Scientist: A tryptophan on a helix is the most distinctive residue of the site on our target, the N-terminal domain of fumarylacetoacetase from Paracoccus halophilus. The target sequence is MANDPDMTGADASHDPTRRSWIKGADDAGGDFPIQNLPFGAFSVAGGPVHIGVAIGRQILDLTVLERQGLLRPGGDAEVFRSGILNPFMALPPRIWTGTRHRIADLLDRNNAPPARSQCRLRQAVGV

The starting minibinder is SKYLGARLAYKIGGVKIISLPFPDPNPSELQKKIAIRVAKKVKKKTKDPEIKKNAENLIKALR

Predicted starting complex, target first:
Amino acid sequence: MANDPDMTGADASHDPTRRSWIKGADDAGGDFPIQNLPFGAFSVAGGPVHIGVAIGRQILDLTVLERQGLLRPGGDAEVFRSGILNPFMALPPRIWTGTRHRIADLLDRNNAPPARSQCRLRQAVGV
Amino acid sequence: SKYLGARLAYKIGGVKIISLPFPDPNPSELQKKIAIRVAKKVKKKTKDPEIKKNAENLIKALR
């Protein structure tokens, strides 16, 4: 049997050679490569507050991904809907790790293009 | 707790991010180095003393 790289105890999201399909995410000196993935609350132009992850110069909208069913950390309960991270942070730490792993897989340049079209990104503007 | 939802405020393009939980109980050395670099930039730029202290605490926690 060949190796099962994504099924080992080594989390592939820790791989320093991993790269993203997001333009600019792999730029030298960038703060938000696929290995970082910080979570936060954001809003755009007076819209509702969503939860997102910073990637390159963009923000991946987790509130939208959850509505689409691409992330289900709370099962049937939405944990990114309320504009604060508390519902997600109340989940067990293994769910945090699994959610980070799923997000990294969605952003990995080696993953299938159809998942990319479902990833709602908010563009960097006014740099 | 030792992991690391230090609340930071920073901008990505024209969009502010506030509240930065770090929900990885076992961050890699690369993740730590990048997070420390970002926290140092926030510490240097922020005018909010609470955000500065949060950035300092995150740096200490990740070393």

Colleague: All structures and effects here are predicted, and no binding measurement enters into them. The starting design, our running best for now, has no reliable placement on the target.

Scientist: Can the binder mutations I18S, L20F and S28P be regarded as beneficial?

Colleague: No, they are predicted to be detrimental. Positions 18 and 20 lie on the binder's second strand and 28 in a loop. Neither version docks convincingly, so contacts offer no explanation.

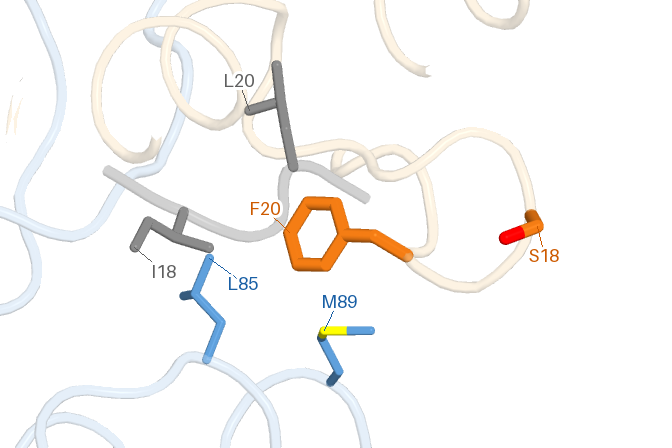
L20F and I18S near target L85 and M89, with the old binder overlaid on the new pose, old side chains gray, new ones orange and target residues blue. Throughout, dashed lines are the polar contacts of just the one model drawn; only those that persist from model to model count as bonds in the text.

Scientist: Say what I12K and F22M do to the interaction.

Colleague: Nothing notable in the prediction. The first strand gains a charge and a loop loses an aromatic ring, but the placement stays uncertain.

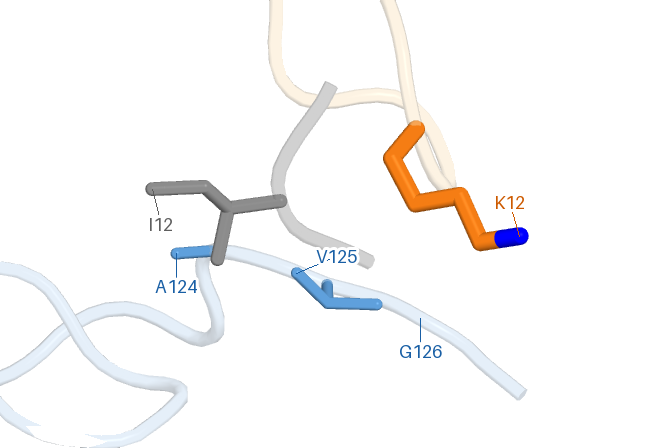
I12K near target A124, V125 and G126, with the old binder overlaid.

Scientist: With Y3R, P23K and I34F, is binding tightened or loosened?

Colleague: Loosened, by the look of the model. Two loop positions turn positive and the first helix gains a ring, with no trustworthy contacts to show which matters.

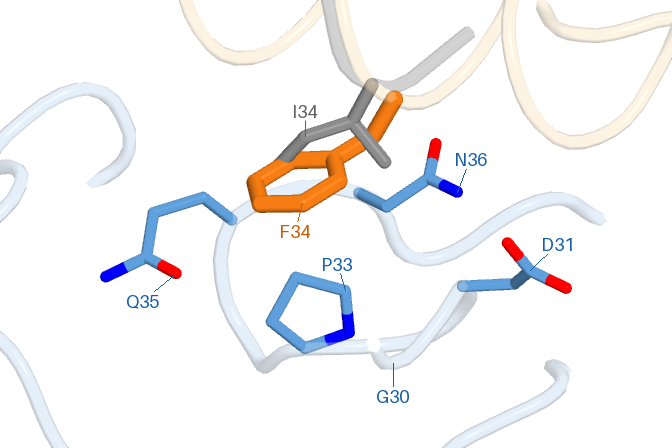
I34F near target P33, Q35 and N36.

Scientist: Are K16I, I17L and L30I beneficial?

Colleague: No, they are computed to be inconsequential. The second strand loses a charge, while 17 and the helical position 30 merely trade similar hydrophobic shapes. The pose remains unsettled.

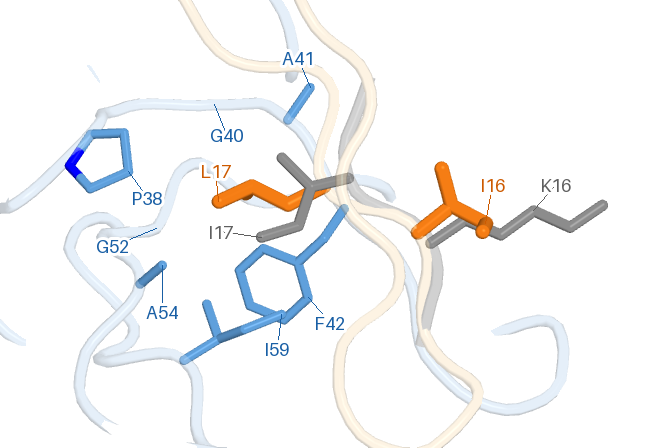
I17L and K16I near target A41, F42 and I59.

Scientist: What do I12F and I17D do?

Colleague: Nothing notable to predicted binding, although contacts now appear. The binder's F12 rests against target F32, A54, I59 and A124, while its D17 only grazes target A41. A useful ring may be offset by a poorly suited charge, but neither is tested alone. The starting design remains the running best.

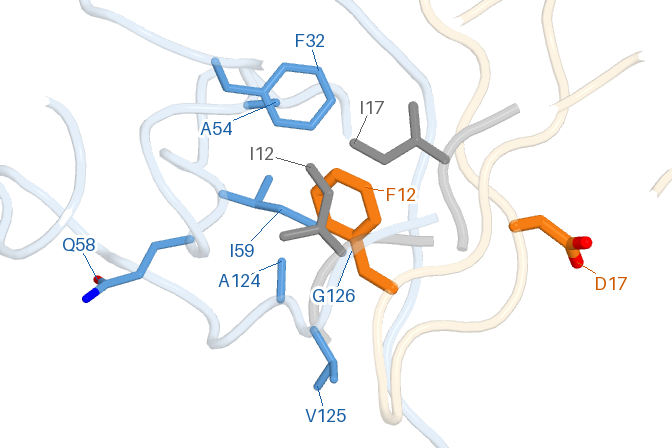
I12F and I17D near target F32, A54 and I59.

Scientist: Do I12A and P21L tighten or loosen binding?

Colleague: Seemingly neither, in the model. One strand's side chain shrinks and the other strand loses a proline, yet no dependable pose emerges.

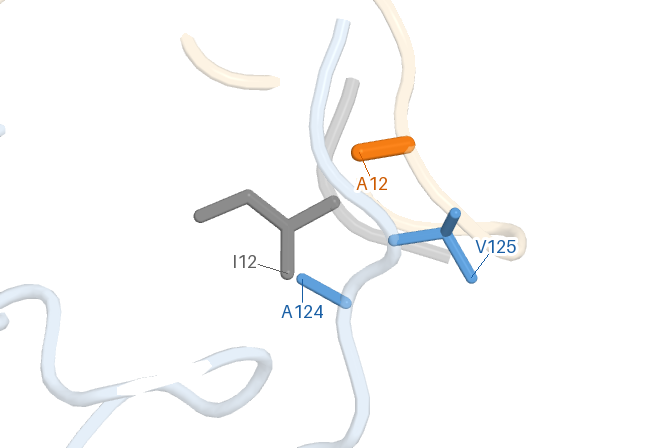
I12A near target A124 and V125, with the old binder overlaid.

Scientist: Can G13P, L30M and R37M be counted as beneficial?

Colleague: No, the predicted effect is detrimental. Proline restricts the loop between the strands, and the first helix takes two methionines, losing a charge. With both poses uncertain, the cause is unclear.

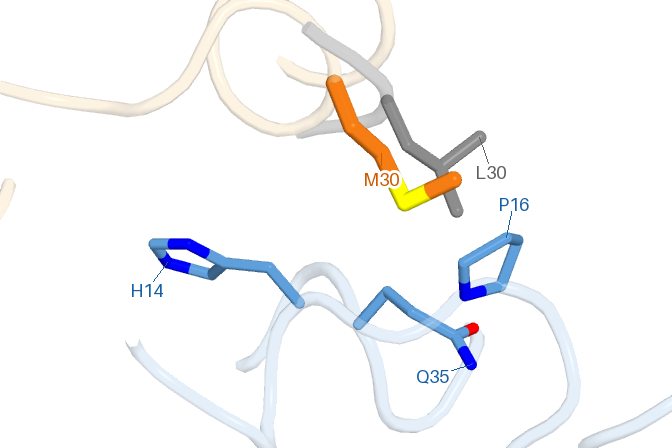
L30M near target H14, P16 and Q35.

Scientist: Say what I12R, P23V and I34F do.

Colleague: Nothing notable; predicted binding stays level. These add a charge to the first strand, free a loop from proline and enlarge a helix residue, without settling where the binder sits.

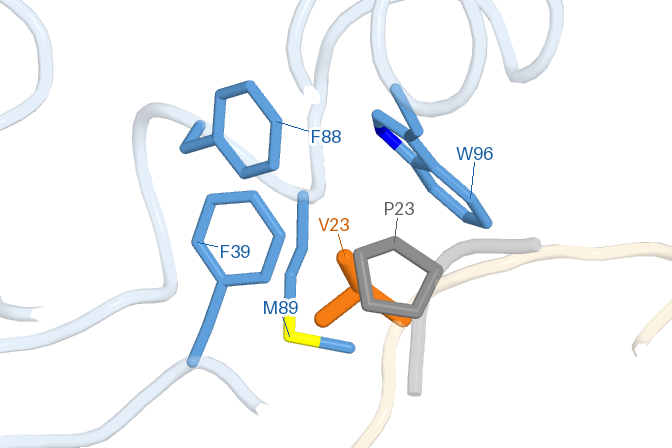
P23V near target F39, F88, M89 and W96.

Scientist: With I12T, S28A and V38P, is binding tighter or looser?

Colleague: Looser, going by the prediction. Proline at 38 could disrupt the first helix, but there are no reliable contacts to separate that from the strand and loop mutations.

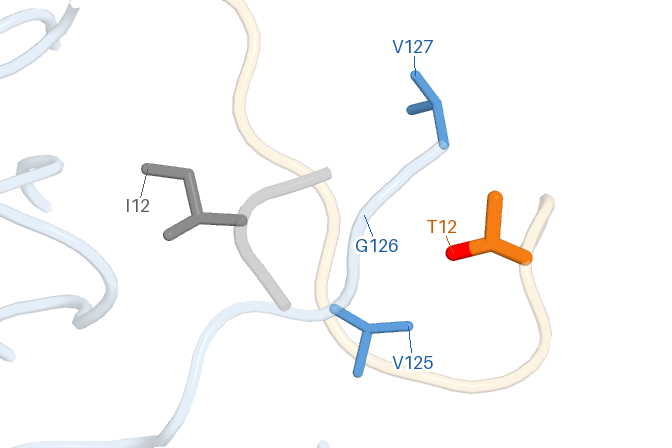
I12T near target V125, G126 and V127, with the old binder overlaid.

Scientist: Are P21A and I34L beneficial?

Colleague: Yes, they are predicted to be beneficial, and a defined pose replaces the uncertain one. On the binder's second strand, A21 forms a backbone hydrogen bond with target F39. On its first helix, L34 nestles against target P33, Q35 and N36.

Proline lacks a backbone NH, so removing it may help the strands pair. However, P21L brought no gain alongside I12A, so that cannot be assumed to suffice. Both mutations enter the running best.

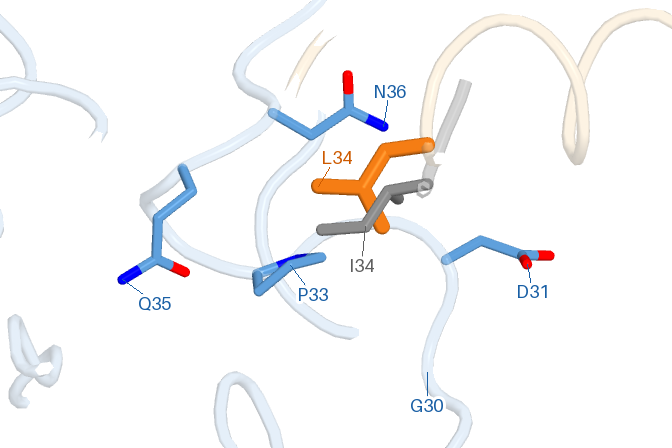
I34L near target P33, Q35 and N36.

Scientist: What do P23E, D24A and L34F do to the interaction?

Colleague: They loosen it in the model. The binder's loop residue P23 lay against target F39, M89 and W96. E23 keeps W96, hydrogen-bonds to T97 and forms a salt bridge with R100, but leaves the other two. Replacing binder D24 removes its own bridge to R100 and its hydrogen bond to target H14, and alanine only brushes P93 and W96.

On the helix, F34 loses target Q35, and binder Q31 loses its bond to the target's N36 backbone. The new polar contacts apparently cannot repay these losses.

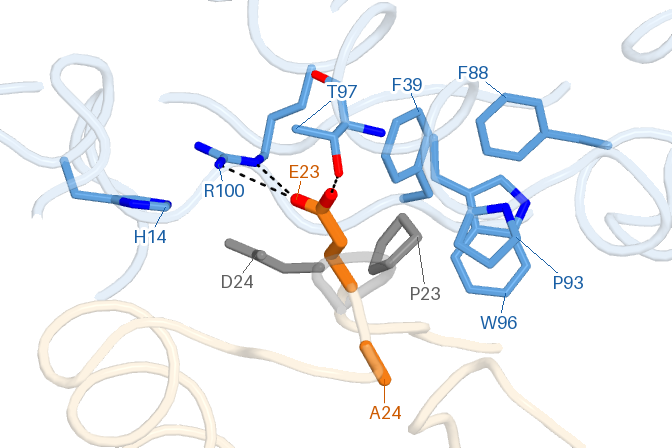
P23E and D24A near target H14, W96, T97 and R100.

Scientist: With L34D and R37F, is binding tightened or loosened?

Colleague: Greatly loosened, the prediction says, and the pose becomes unreliable. Binder R37 had a salt bridge to target D31 and a hydrogen bond to the G30 backbone, neither of which a phenyl ring can make. Aspartate also puts a charge where leucine fitted against target P33. Either could contribute.

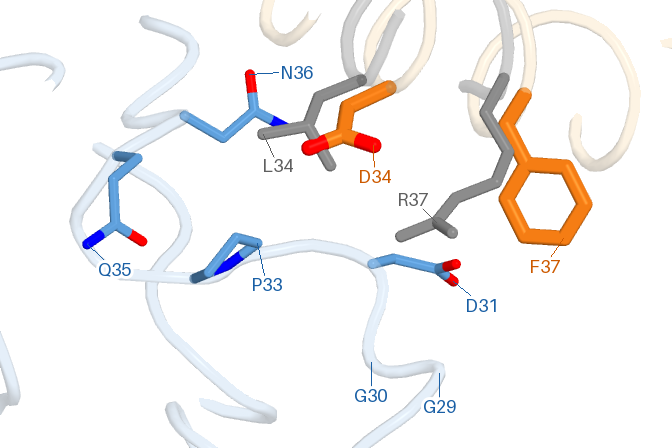
L34D and R37F near target G30, D31 and P33.

Scientist: Can I12V, P23S and L30N be regarded as beneficial?

Colleague: No, they are computed to be detrimental. Binder position 12 gives up target F32 for a glancing touch on V127. S23 keeps target F39 and hydrogen-bonds to R100, but leaves M89 and W96. N30 loses leucine's hold on target P16 and Q35. Binder S19 also loses its backbone bond to target A41. Reduced hydrophobic coverage is a plausible cause.

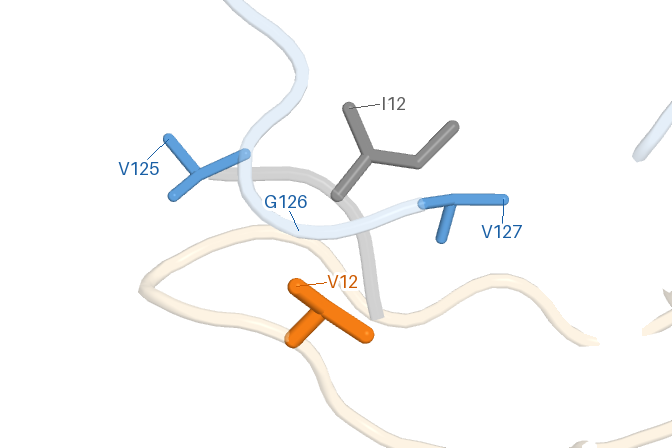
I12V near target V125, G126 and V127, with the old binder overlaid.

Scientist: Say what Y10K, L34Q and R37H do.

Colleague: They loosen the predicted interaction and leave the placement in doubt. The first strand loses the ring that leaned on target F32, position 34 turns polar, and histidine is shorter than arginine and usually uncharged, making it a poor partner for target D31. Their separate effects are unknown.

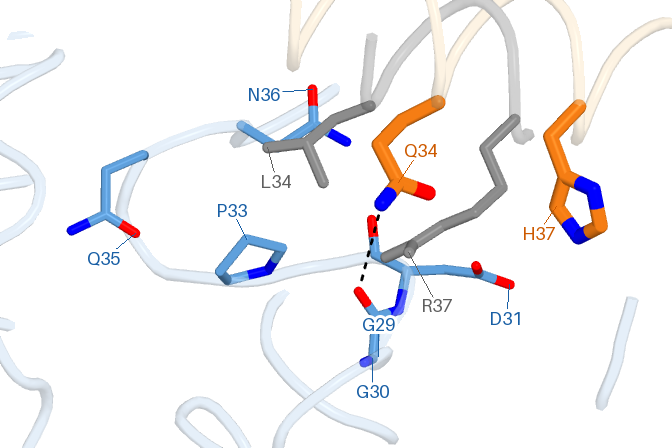
L34Q and R37H near target D31, P33 and N36.

Scientist: Do D24E, Q31H and V38W tighten or loosen binding?

Colleague: They loosen it, by the look of the model, again with no secure pose. Glutamate keeps the charge but may overreach target H14 and R100. Binder Q31 had touched H14 and bonded to the target's N36 backbone, which histidine may not reproduce. Tryptophan could crowd the spot valine filled against target D31 and F32.

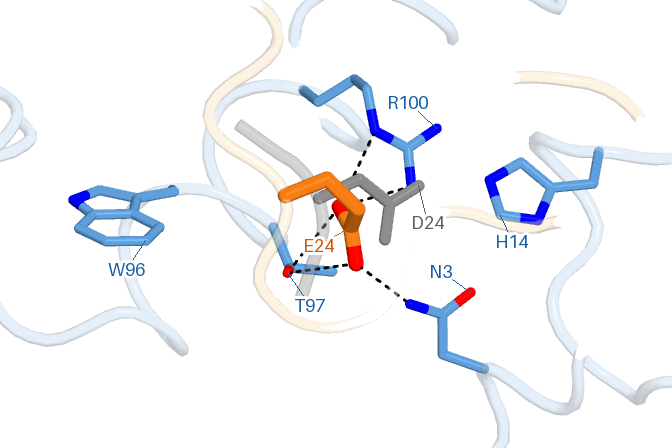
D24E near target H14, W96 and R100.

Scientist: Are I17P, S19L and P23L beneficial?

Colleague: No, the set is predicted to be inconsequential. Binder L23 adds target F88 to proline's contacts, and L19 retains the backbone bond to target A41. But P17 lets go of target I59, and binder I18 loses its bond to A41 while picking up I59. With other contacts shifting too, gains and losses may cancel. The running best stays.

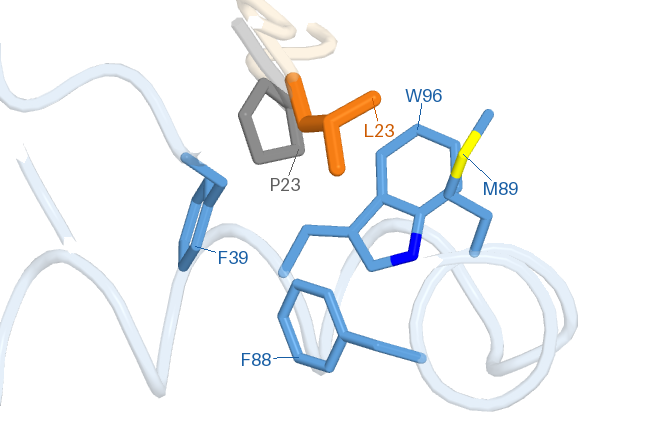
P23L near target F39, F88, M89 and W96.

Scientist: What do S28T and R37Y do?

Colleague: They loosen the modelled interaction, and the pose is no longer dependable. Threonine adds a branch where the loop's serine met target H14, and tyrosine cannot replace arginine's salt bridge to target D31. Every replacement of binder R37 so far has come in a poorer design, though always with other mutations.

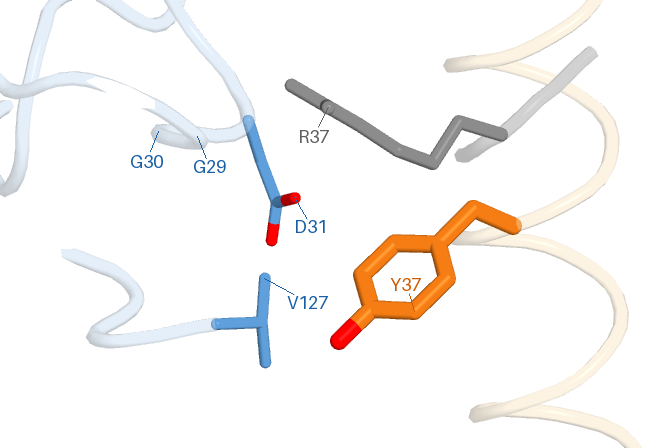
R37Y near target G29, G30 and D31.

Scientist: With A9E, I17F and S19I, is binding tightened or loosened?

Colleague: Greatly tightened, according to the prediction. Binder I17 touched only target I59, whereas F17 also reaches F39, G40, F42, G52, V53 and A54. The glycines and alanine probably leave room for a broad ring on these target strands.

Binder I19 loses serine's backbone bond to target A41 but lies against P38. Binder L20 gains a backbone bond to target F39 and contacts with G40 and L85, although I18 and Q31 shed some contacts. Position 9, on the first strand, makes no lasting contact either way. F17 looks the likeliest contributor, but it is not isolated, and all three join the running best.

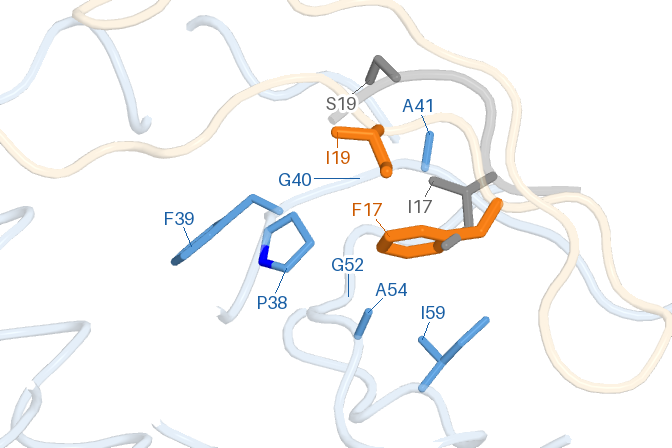
I17F and S19I near target P38, F39, G40, G52 and I59.

Scientist: Can I18L, P23L and A61E be regarded as beneficial?

Colleague: Yes, they are predicted to be beneficial and are carried forward, though their own contacts do not explain why. Position 18 keeps its backbone bond to target A41. L23 meets target F39, F88, M89 and W96 and bonds through its backbone to R100, just as proline did in the running best. Position 61, on the second helix, stays off the interface.

Elsewhere, binder P25 gains target W96 and binder Q31 engages H14, while binder A21 loses target M89 and R37 loses a bond to the target's G29 backbone. A subtle repositioning may be responsible.

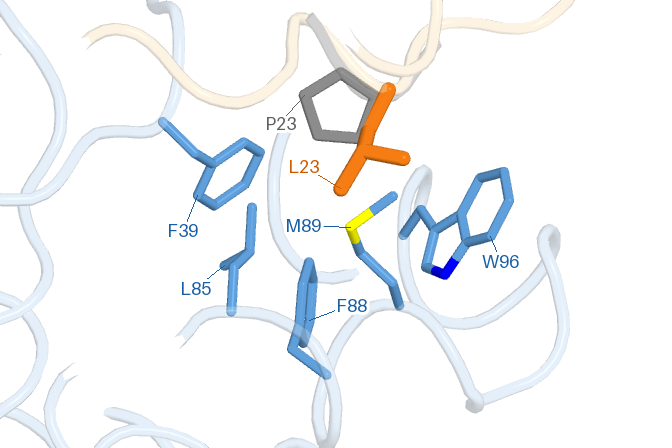
P23L near target F39, F88, M89 and W96.

Scientist: Which design is best overall?

Colleague: The one carrying A9E, I17F, I18L, S19I, P21A, P23L, I34L and A61E. Its interface is confidently modelled, and its predicted binding is far better than the start's. Its sequence is SKYLGARLEYKIGGVKFLILAFLDPNPSELQKKLAIRVAKKVKKKTKDPEIKKNAENLIKELR

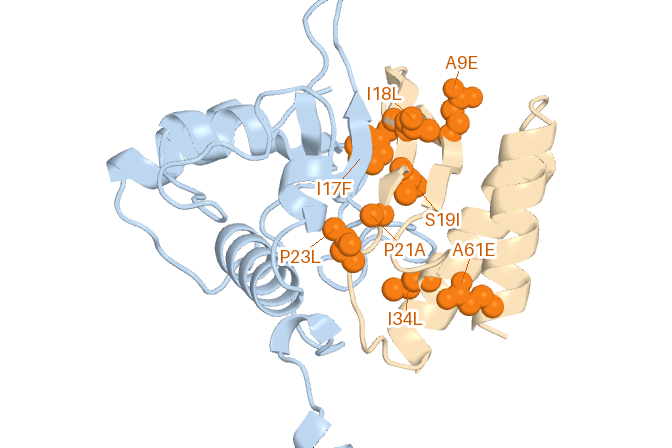
The final complex, with the target pale blue, the binder pale orange and side chains that differ from the start as orange spheres.

Scientist: What does this target want from a binder?

Colleague: The predictions favor a strand that pairs with the target's, using the backbone of binder positions 18, 20 and 21 to bond to target A41 and F39. They favor an aromatic ring at binder 17 over the patch around target G40, G52 and I59, flanked by hydrophobic residues at 12, 15, 19 and 20. In the following loop, leucine or proline at 23 covers target F39, F88, M89 and W96, and aspartate at 24 meets target H14 and R100.

On the binder's helix, they favor leucines at 30 and 34 beside target Q35, glutamine at 31 for target H14, and a compact valine at 38. Target D31 draws salt bridges from binder R37 and K41 and a hydrogen bond from Y10, which also rests on target F32.

They argue against polar side chains at binder 23, 30 and 34, against replacing D24 or R37, and against proline or great bulk at 38. Because the mutations always came in groups, these preferences are inferences rather than isolated effects.